# A nanobody against a Persephonella protein phosphatase 2C domain

The binder covers a surface built mostly from loops: a glycine-rich turn, a cluster of aspartates, and a long segment in which hydrophobic side chains lie between polar ones. This surface belongs to a protein phosphatase 2C domain-containing protein from an unclassified Persephonella. All structures and binding outcomes described here are computed, and none has been measured.

Target sequence: MKAFYFTNRGNYRDKNEDALLIDKKVIQEDMEKPRESAPSKIIAVADGVGGAAAGEVASKSVLETLADFENLDIEAAIFRAKEKLKKLAEKDPSLNGMATTVAGIKMESDKITVFNCGDSRVYKKAGKFLRILSFDHSKNGVLYSAVGTDTTPEIFIRETSKGIFLIATDGFYSVFEEQELEDIFEENIEKTVSNIMQKLKTKNLYDNTTFIIAEV

Starting nanobody: QVQLQESGGGLVQAGGSLKLSCTASGLTSDTKALGWFRQIARKKREFVASIILVDDHTNYLDSVKGRFIISRDDAKNTLYLQMNSLKPEDTAVYYCAAFAKGRLPFSPDDYNYWGQGTQVTVSS

Backbone model:
């Protein structure tokens, strides 16, 4: 399996409240260029939301918990992550209100599980199209599900087959028209990543921008 | 100018019901959600329920889900909170609020406009 990943605060934000997960490795530091990896278990992105300085803690902590509990089914691992956020906020009231989206794929020997909570997305290449496999938990830009709130999160889960996947936060996918994003996707994922980075240079990145492209 | 005014609070015995109203004026096209919060003295405001205006999608605090119902009447510019099976721990000042900016309508810090509150007291 081959993956390229990238995260950056963008042009207008003071910090990166996005994070990404490649197996055991959680990354939140700004990157200048995509990096390559060969993941075998889990890849995910998280978009930190909520109060001022708390979103980066939420996104990082949720992904660290997914990495720590790789043997649980993904829904159980997400609820462990919610418990972790609650405990952190109990110890540090400045974290109250912290929450995050999460979206990714879990790769097991006989299946690929797509999961999300919030409006971060998982796409799969279908010929020349990108098919959204995740389910947006938002209405008119307003989230109605996230990890870390006082509500029970709605978690979407489905199974899919091998292929080429894009996993991204809204700071990434919202800067592209749907057709524009489909046009830059090729069968060669190295070329696709190069095309993406060229196009991003021409965009205003108003929000934290994070993506993972993987051939599984 | 956005103005929110709550009414319908009062004293009720445990197991009883109340219906809160919030009249809203001056809402703009930027307003995306309305919500109810509550506050016990010396504590921060707690999310109770929200409704997203584009399609009336609702969310509830877990402890009130199934007992409380948020709704609105757009023609009357009024938000409601039907509170059933009330418990002493529901005793609080209840606030109506409007959400125009941000992404997550569960935090009081992300709500832009507030009413003055109405007291709900549930006796045991």
């Amino acid at each position: 399996m081959k993956a390229f990943y990238f995260t950056n605060r963008g042009n207008y934000r003071d910090k990166n409240e996005d994070a990404l997960l490649i197996d055991k490795k959680v990354i939140q530091e700004d990157m200048e260029k995509p990096r390559e990896s060969a993941p075998s278990k889990i890849i995910a992105v998280a978009d930190g939301v909520g109060g001022a300085a708390a979103g980066e803690v939420a996104s990082k902590s949720v992904l660290e918990t997914l990495a720590d509990f790789e043997n649980l089914d993904i829904e159980a691992a997400i609820f462990r992550a919610k418990e972790k956020l609650k405990k952190l906020a109990e110890k540090d009231p400045s974290l109250n209100g912290m929450a995050t989206t999460v979206a990714g794929i879990k790769m097991e020997s006989d299946k690929i599980t797509v999961f999300n909570c919030g409006d971060s997305r998982v796409y799969k290449k279908a010929g020349k199209f990108l098919r959204i496999l995740s389910f947006d938990h938002s209405k008119n830009g307003v989230l109605y599900s996230a990890v870390g709130t006082d509500t029970t999160p709605e978690i979407f889960i489905r199974e899919t087959s091998k292929g080429i996947f894009l996993i991204a936060t809204d700071g990434f996918y919202s800067v592209f028209e749907e057709q524009e994003l489909e046009d830059i996707f090729e069968e060669n994922i190295e070329k696709t990543v190069s095309n993406i980075m060229q196009k991003l240079k021409t965009k205003n990145l108003y929000d934290n921008t994070t993506f993972i492209i993987a051939e599984v | 100018q956005v103005q929110l005014q709550e009414s319908g609070g009062g004293l009720v015995q445990a197991g009883g019901s109340l219906k809160l109203s919030c009249t809203a004026s001056g809402l703009t096209s930027d307003t995306k959600a309305l919500g109810w919060f509550r506050q016990i003295a010396r504590k921060k405001r707690e999310f109770v329920a929200s409704i997203i205006l584009v399609d009336d999608h609702t969310n509830y605090l877990d402890s009130v889900k199934g007992r409380f119902i948020i709704s609105r009447d757009d023609a009357k510019n009024t938000l409601y909170l039907q509170m059933n099976s009330l418990k002493p721990e529901d005793t609080a000042v209840y606030y109506c609020a409007a959400f125009a900016k941000g992404r997550l309508p569960f935090s009081p810090d992300d709500y832009n406009y507030w009413g003055q509150g109405t007291q709900v007291t549930v006796s045991s």

Numbering runs sequentially along each chain, without an antibody scheme. Each step mutates the incumbent, the best design so far.

## Phenylalanine 99 to methionine and leucine 104 to phenylalanine

With these mutations, the binder's predicted hold on the target tightens. Both lie in CDR3. Met99 keeps its predecessor's contact with target Val142. Where Leu104 meets target Leu143 and Thr149, Phe104 also reaches Val49, Gly50, Ala99 and Ala146. The ring probably fills this largely nonpolar patch better, although its effect is not isolated. Both mutations are carried forward.

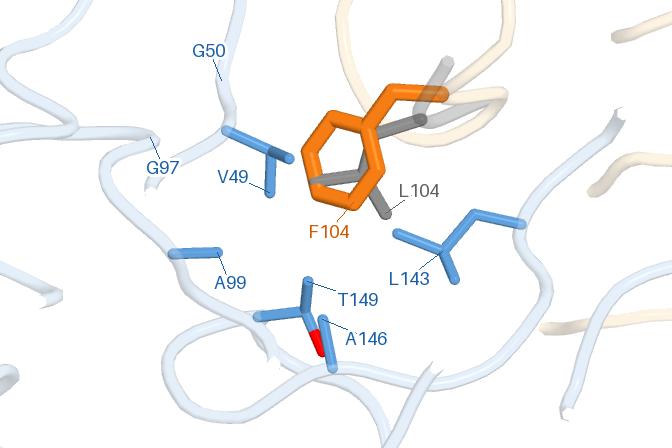
Leucine 104 (gray) to phenylalanine (orange), with target residues including Val49, Ala99 and Leu143 in blue. Throughout, dashed lines are the polar contacts of just the one model drawn; the text follows the consensus of the predictions, so the two can differ.

## Histidine 57 to tyrosine and arginine 103 to lysine

Following this step, the complex shows essentially unchanged predicted binding, and the incumbent stays. In CDR2, Tyr57 still lies against target Lys139 and Tyr144 and adds a hydrogen bond to Glu154. In CDR3, Lys103 keeps the backbone hydrogen bond with target Leu143 but loses arginine's salt bridges to Asp47, Asp119 and Asp170. Gain and loss may cancel, or both may be small.

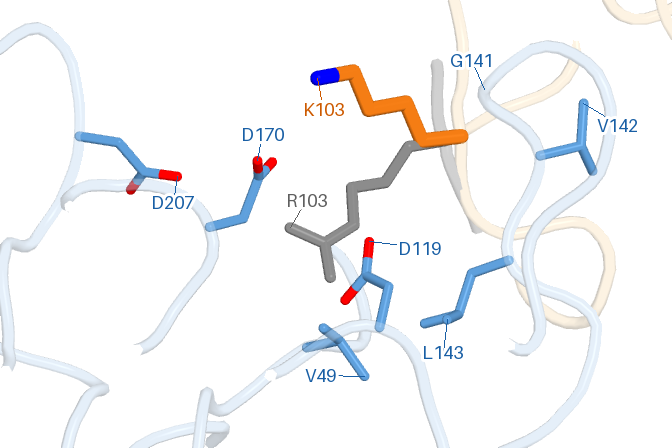
Arginine 103 to lysine, with target Asp119, Leu143 and Asp170.

## Phenylalanine 106 to proline and aspartate 110 to glutamate

After these CDR3 mutations, the binder is predicted to hold the target more loosely than the incumbent does. Phe106 spans target Tyr144, Thr149 and Thr151, whereas proline reaches only Thr151. Glu110 rests against target Gly50, where aspartate only grazes Gly51. That addition probably cannot replace the lost aromatic surface.

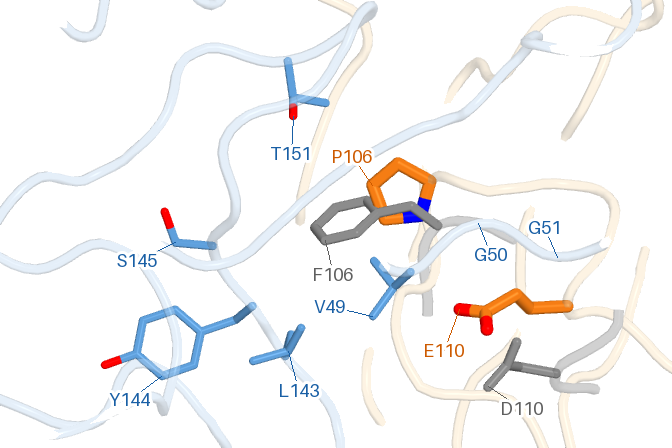
Phenylalanine 106 to proline and aspartate 110 to glutamate, with target Gly50, Tyr144 and Thr151.

## Phenylalanine 104 to leucine and aspartate 110 to glutamate

With this pair, the modelled hold loosens. Leu104 retains target Val49 and Leu143 but gives up Gly50, Ala99, Ala146 and Thr149, while Glu110 hydrogen-bonds to the backbone of target Gly51. Since the binder still carries Met99, this suggests that the ring at 104 matters, though Glu110 may share the cost.

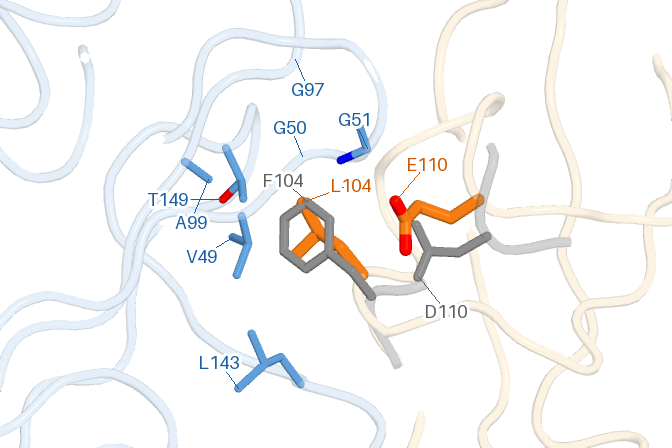
Phenylalanine 104 to leucine and aspartate 110 to glutamate, with target Val49, Gly51 and Leu143.

## Valine 54 to alanine and aspartate 110 to serine

Following these mutations, computed binding is about the same, and neither is kept. In CDR2, Val54 contacts target Asn140, which alanine merely brushes. Ser110 finds no lasting partner. Both positions appear peripheral enough to tolerate smaller side chains.

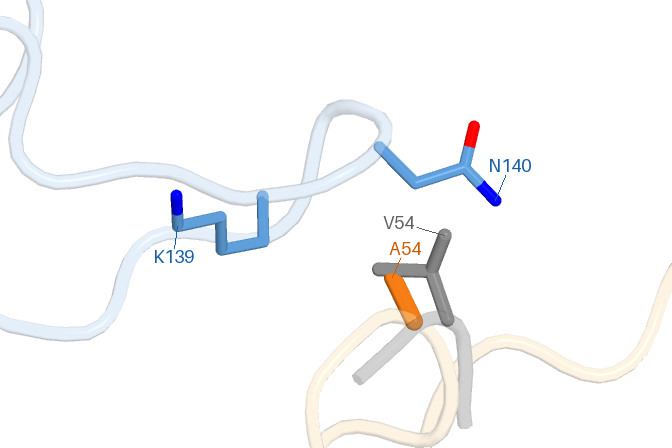
Valine 54 to alanine, with target Lys139 and Asn140.

## Isoleucine 52 to tryptophan and phenylalanine 104 to tryptophan

After this step, the binder is expected to hold on far more loosely than the incumbent does. Ile52 in CDR2 sits against target Lys139, Val142 and Tyr144, and tryptophan adds Leu143. Trp104 trades target Gly50 and Thr149 for Ser145 and a hydrogen bond to the Gly97 backbone. Meanwhile, binder Phe47, Val54 and His57 lose contacts, suggesting that the bulkier rings displace other parts of the interface.

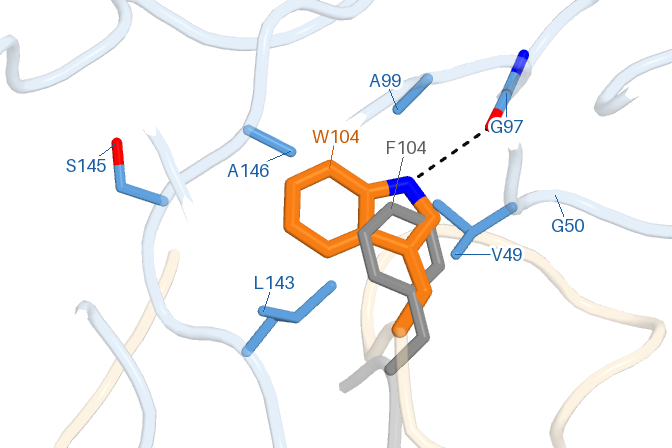
Phenylalanine 104 to tryptophan, with target Gly97, Leu143 and Ser145.

## Isoleucine 52 to tryptophan and valine 54 to glutamine

With these mutations, the predicted hold loosens greatly. Trp52 keeps target Val142 and Tyr144 but loses Lys139, and Gln54 replaces valine's packing against target Asn140 with a hydrogen bond. Binder Arg103 also loses its salt bridge to target Asp47. Tryptophan at 52 is shared with the previous large loss, making its bulk a likely cause.

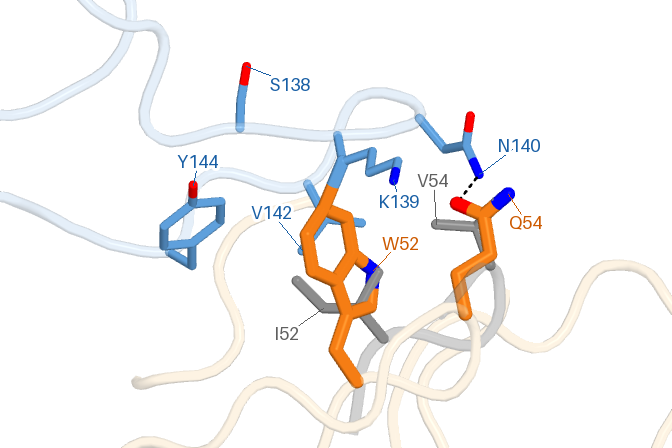
Isoleucine 52 to tryptophan and valine 54 to glutamine, with target Asn140, Val142 and Tyr144.

## Isoleucine 52 to arginine and asparagine 59 to serine

Following these CDR2 mutations, the complex shows severely impaired predicted binding. Arg52 keeps isoleucine's partners and hydrogen-bonds to the backbone of target Val142, but brings positive charge near Lys139. Ser59 loses asparagine's hydrogen bond to the backbone of target Tyr144. Either a long, charged residue at 52 or the missing bond could be responsible.

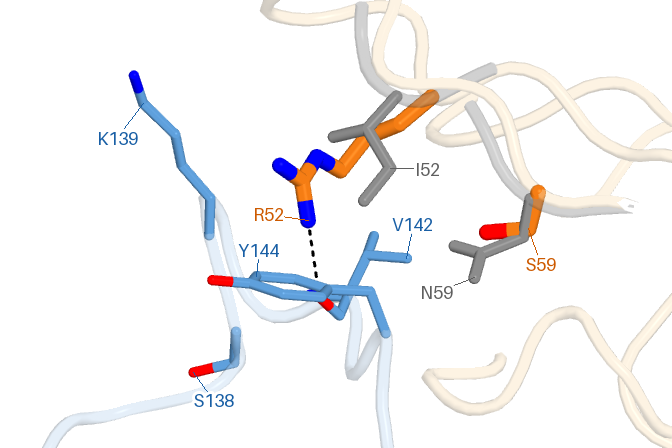
Isoleucine 52 to arginine and asparagine 59 to serine, with target Lys139, Val142 and Tyr144.

## Phenylalanine 104 to leucine and phenylalanine 106 to asparagine

After these mutations, the modelled binder holds on much more loosely than the incumbent does. Leu104 and Asn106 each touch only target Thr149, abandoning the rest of the surface that the rings cover, including Val49, Leu143 and Tyr144. Reduced hydrophobic burial is the probable reason.

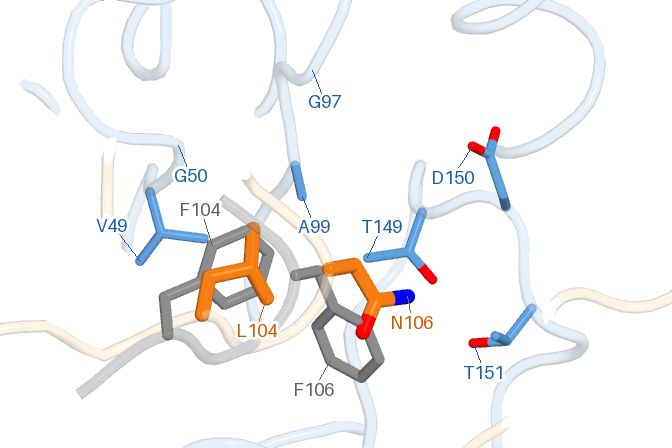
Phenylalanine 104 to leucine and phenylalanine 106 to asparagine, with target Val49, Thr149 and Thr151.

## Arginine 103 to histidine and phenylalanine 104 to threonine

With this pair, the computed hold loosens. His103, probably neutral, keeps the backbone bond with target Leu143 but offers only a hydrogen bond to Asp119 in place of the salt bridges. Thr104 contacts target Val49 alone. Lost charge and lost packing may both contribute.

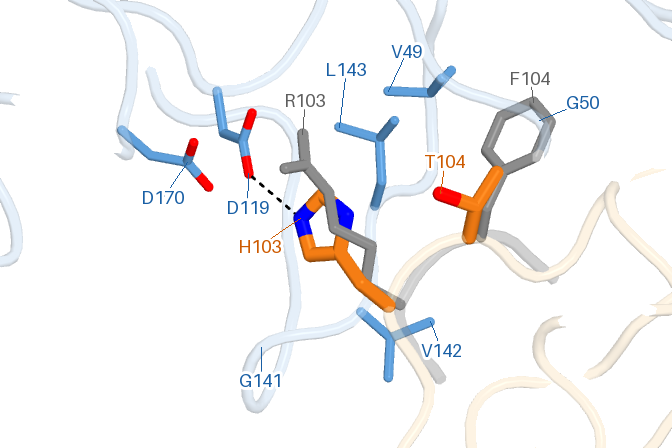
Arginine 103 to histidine and phenylalanine 104 to threonine, with target Val49, Asp119 and Leu143.

## Proline 105 to valine and serine 107 to aspartate

Following these CDR3 mutations, the complex shows improved predicted binding. Pro105 touches target Val142 and Leu143 but has no amide hydrogen to donate. Val105, which has one, forms a backbone hydrogen bond with Leu143 while contacting Val142 and Tyr144. Ser107 only skims target Gly50 and Gly51, whereas Asp107 settles against the former and hydrogen-bonds to the backbone of the latter. These gains apparently outweigh losses elsewhere, including the salt bridge from binder Arg103 to target Asp170. Both mutations join the incumbent.

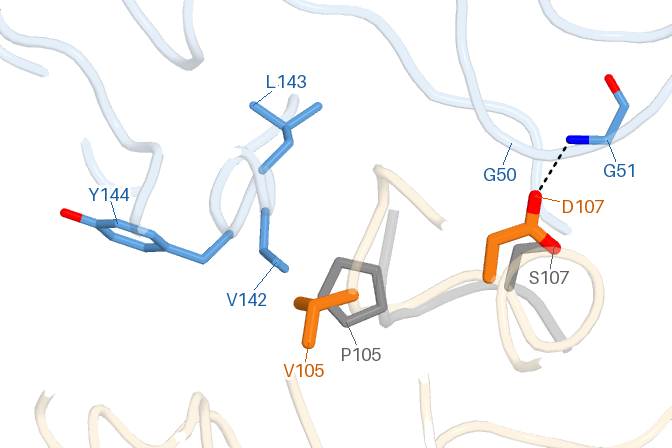
Proline 105 to valine and serine 107 to aspartate, with target Gly50, Gly51 and Leu143.

## Threonine 31 to isoleucine and arginine 103 to lysine

After this step, the binder is predicted to hold on about as tightly as the new incumbent, which remains in place. Neither residue at CDR1 position 31 engages the target steadily. Lys103 pairs with target Asp119 and Asp170, where arginine pairs with Asp47 and Asp119, so either cation seems to serve.

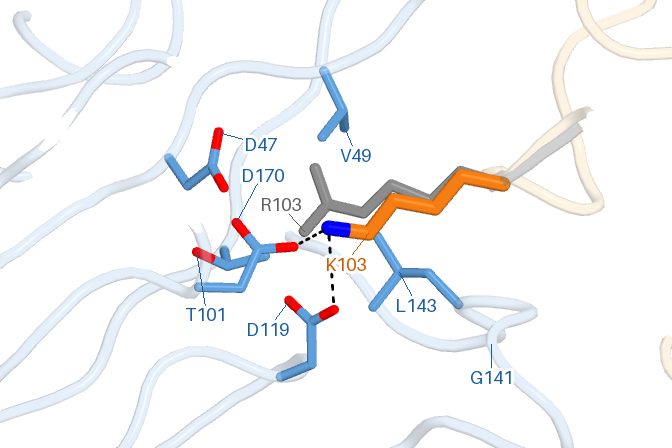
Arginine 103 to lysine, with target Asp47, Asp119 and Asp170.

## Aspartate 55 to threonine and phenylalanine 106 to tyrosine

With these mutations, the predicted hold loosens. Thr55 in CDR2 still touches target Lys139 but cannot form aspartate's salt bridge. Tyr106 preserves the ring's contacts and adds a hydrogen bond to the backbone of target Tyr144. The lost charge pair is the simpler explanation, although the tyrosine may carry its own cost.

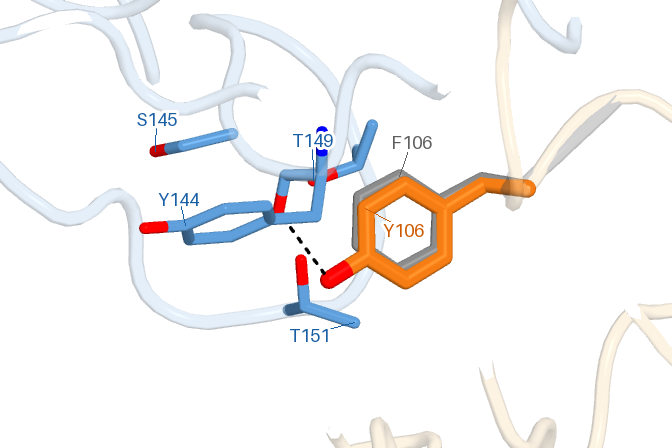
Phenylalanine 106 to tyrosine, with target Tyr144, Thr149 and Thr151.

## Arginine 103 to glutamate and phenylalanine 104 to tyrosine

Following this step, the modelled complex shows impaired binding. Glu103 loses the salt bridges and is probably repelled by the target's aspartates. Tyr104 keeps target Val49, Gly50 and Leu143 but loses Ala99, Ala146 and Thr149, perhaps because its hydroxyl fits the patch poorly.

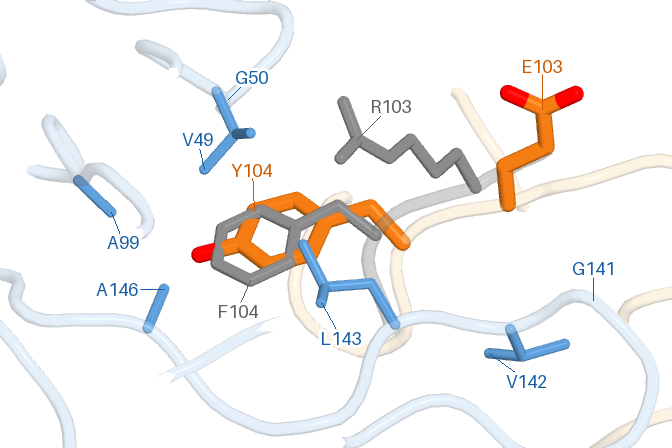
Arginine 103 to glutamate and phenylalanine 104 to tyrosine, with target Val49, Ala99 and Leu143.

## Aspartate 55 to serine and aspartate 107 to tyrosine

After these mutations, the binder is expected to hold on more loosely than the incumbent does. Ser55, like threonine, forfeits the salt bridge to target Lys139. Tyr107 leaves target Gly50 and Gly51 for Val49 and Gly97. The result again suggests that charge at 55 is useful, without separating it from the shift at 107.

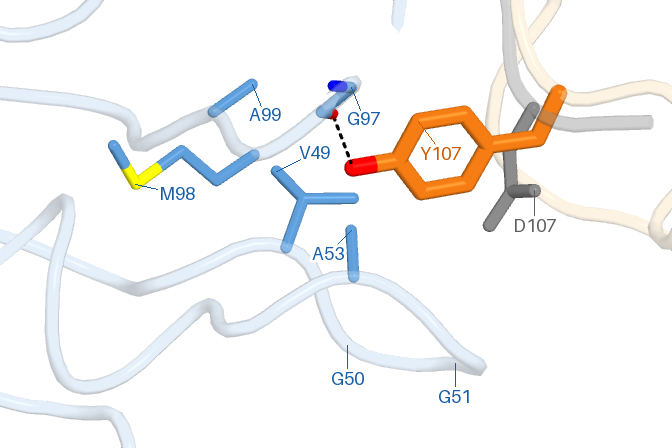
Aspartate 107 to tyrosine, with target Val49, Gly50, Gly51 and Gly97.

## Asparagine 59 to methionine and arginine 103 to valine

With this pair, the computed hold loosens. Met59 leans on target Tyr144 without asparagine's hydrogen bond. Val103 retains the backbone bond with target Leu143 but no salt bridges. Nonpolar side chains seem a poor substitute at one or both sites.

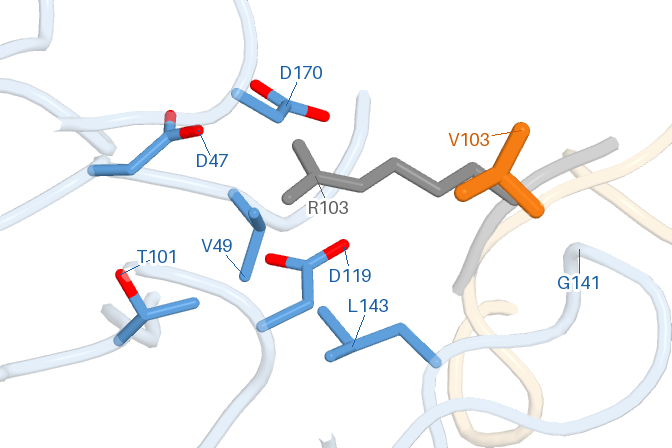
Arginine 103 to valine, with target Asp47, Asp119 and Leu143.

## What the predictions favor

The best design combines phenylalanine 99 to methionine, leucine 104 to phenylalanine, proline 105 to valine and serine 107 to aspartate. Its predicted binding is far better than that of the starting nanobody, and its interface is modelled with confidence.

Final sequence: QVQLQESGGGLVQAGGSLKLSCTASGLTSDTKALGWFRQIARKKREFVASIILVDDHTNYLDSVKGRFIISRDDAKNTLYLQMNSLKPEDTAVYYCAAMAKGRFVFDPDDYNYWGQGTQVTVSS

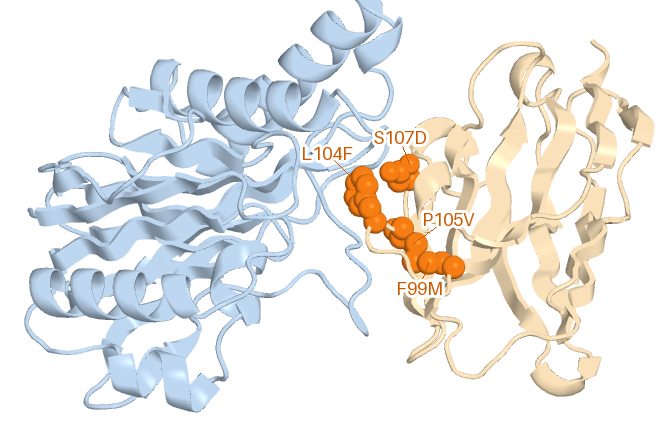
The final complex, with the target pale blue, the binder pale orange and the mutated side chains as orange spheres.

The predictions favor a CDR3 that bridges the target's glycine-rich turn and the loop around its Leu143. They prefer arginine or lysine at binder position 103, facing the aspartates, and phenylalanine at 104 and 106 for broad hydrophobic contact. Valine at 105 and aspartate at 107, favored as a pair, hydrogen-bond to the target's backbone.

In CDR2, they favor a moderately sized hydrophobic residue such as isoleucine at 52, aspartate at 55 opposite target Lys139, and asparagine at 59 for the backbone of target Tyr144. Framework Asp62 engages target Lys82 and Thr152, but its importance is untested. Because the mutations come in pairs, individual roles remain inferences. With that caution, the predictions argue against tryptophan or arginine at 52, shrinking or enlarging the rings at 104 and 106, and removing the charge at 55 or 103.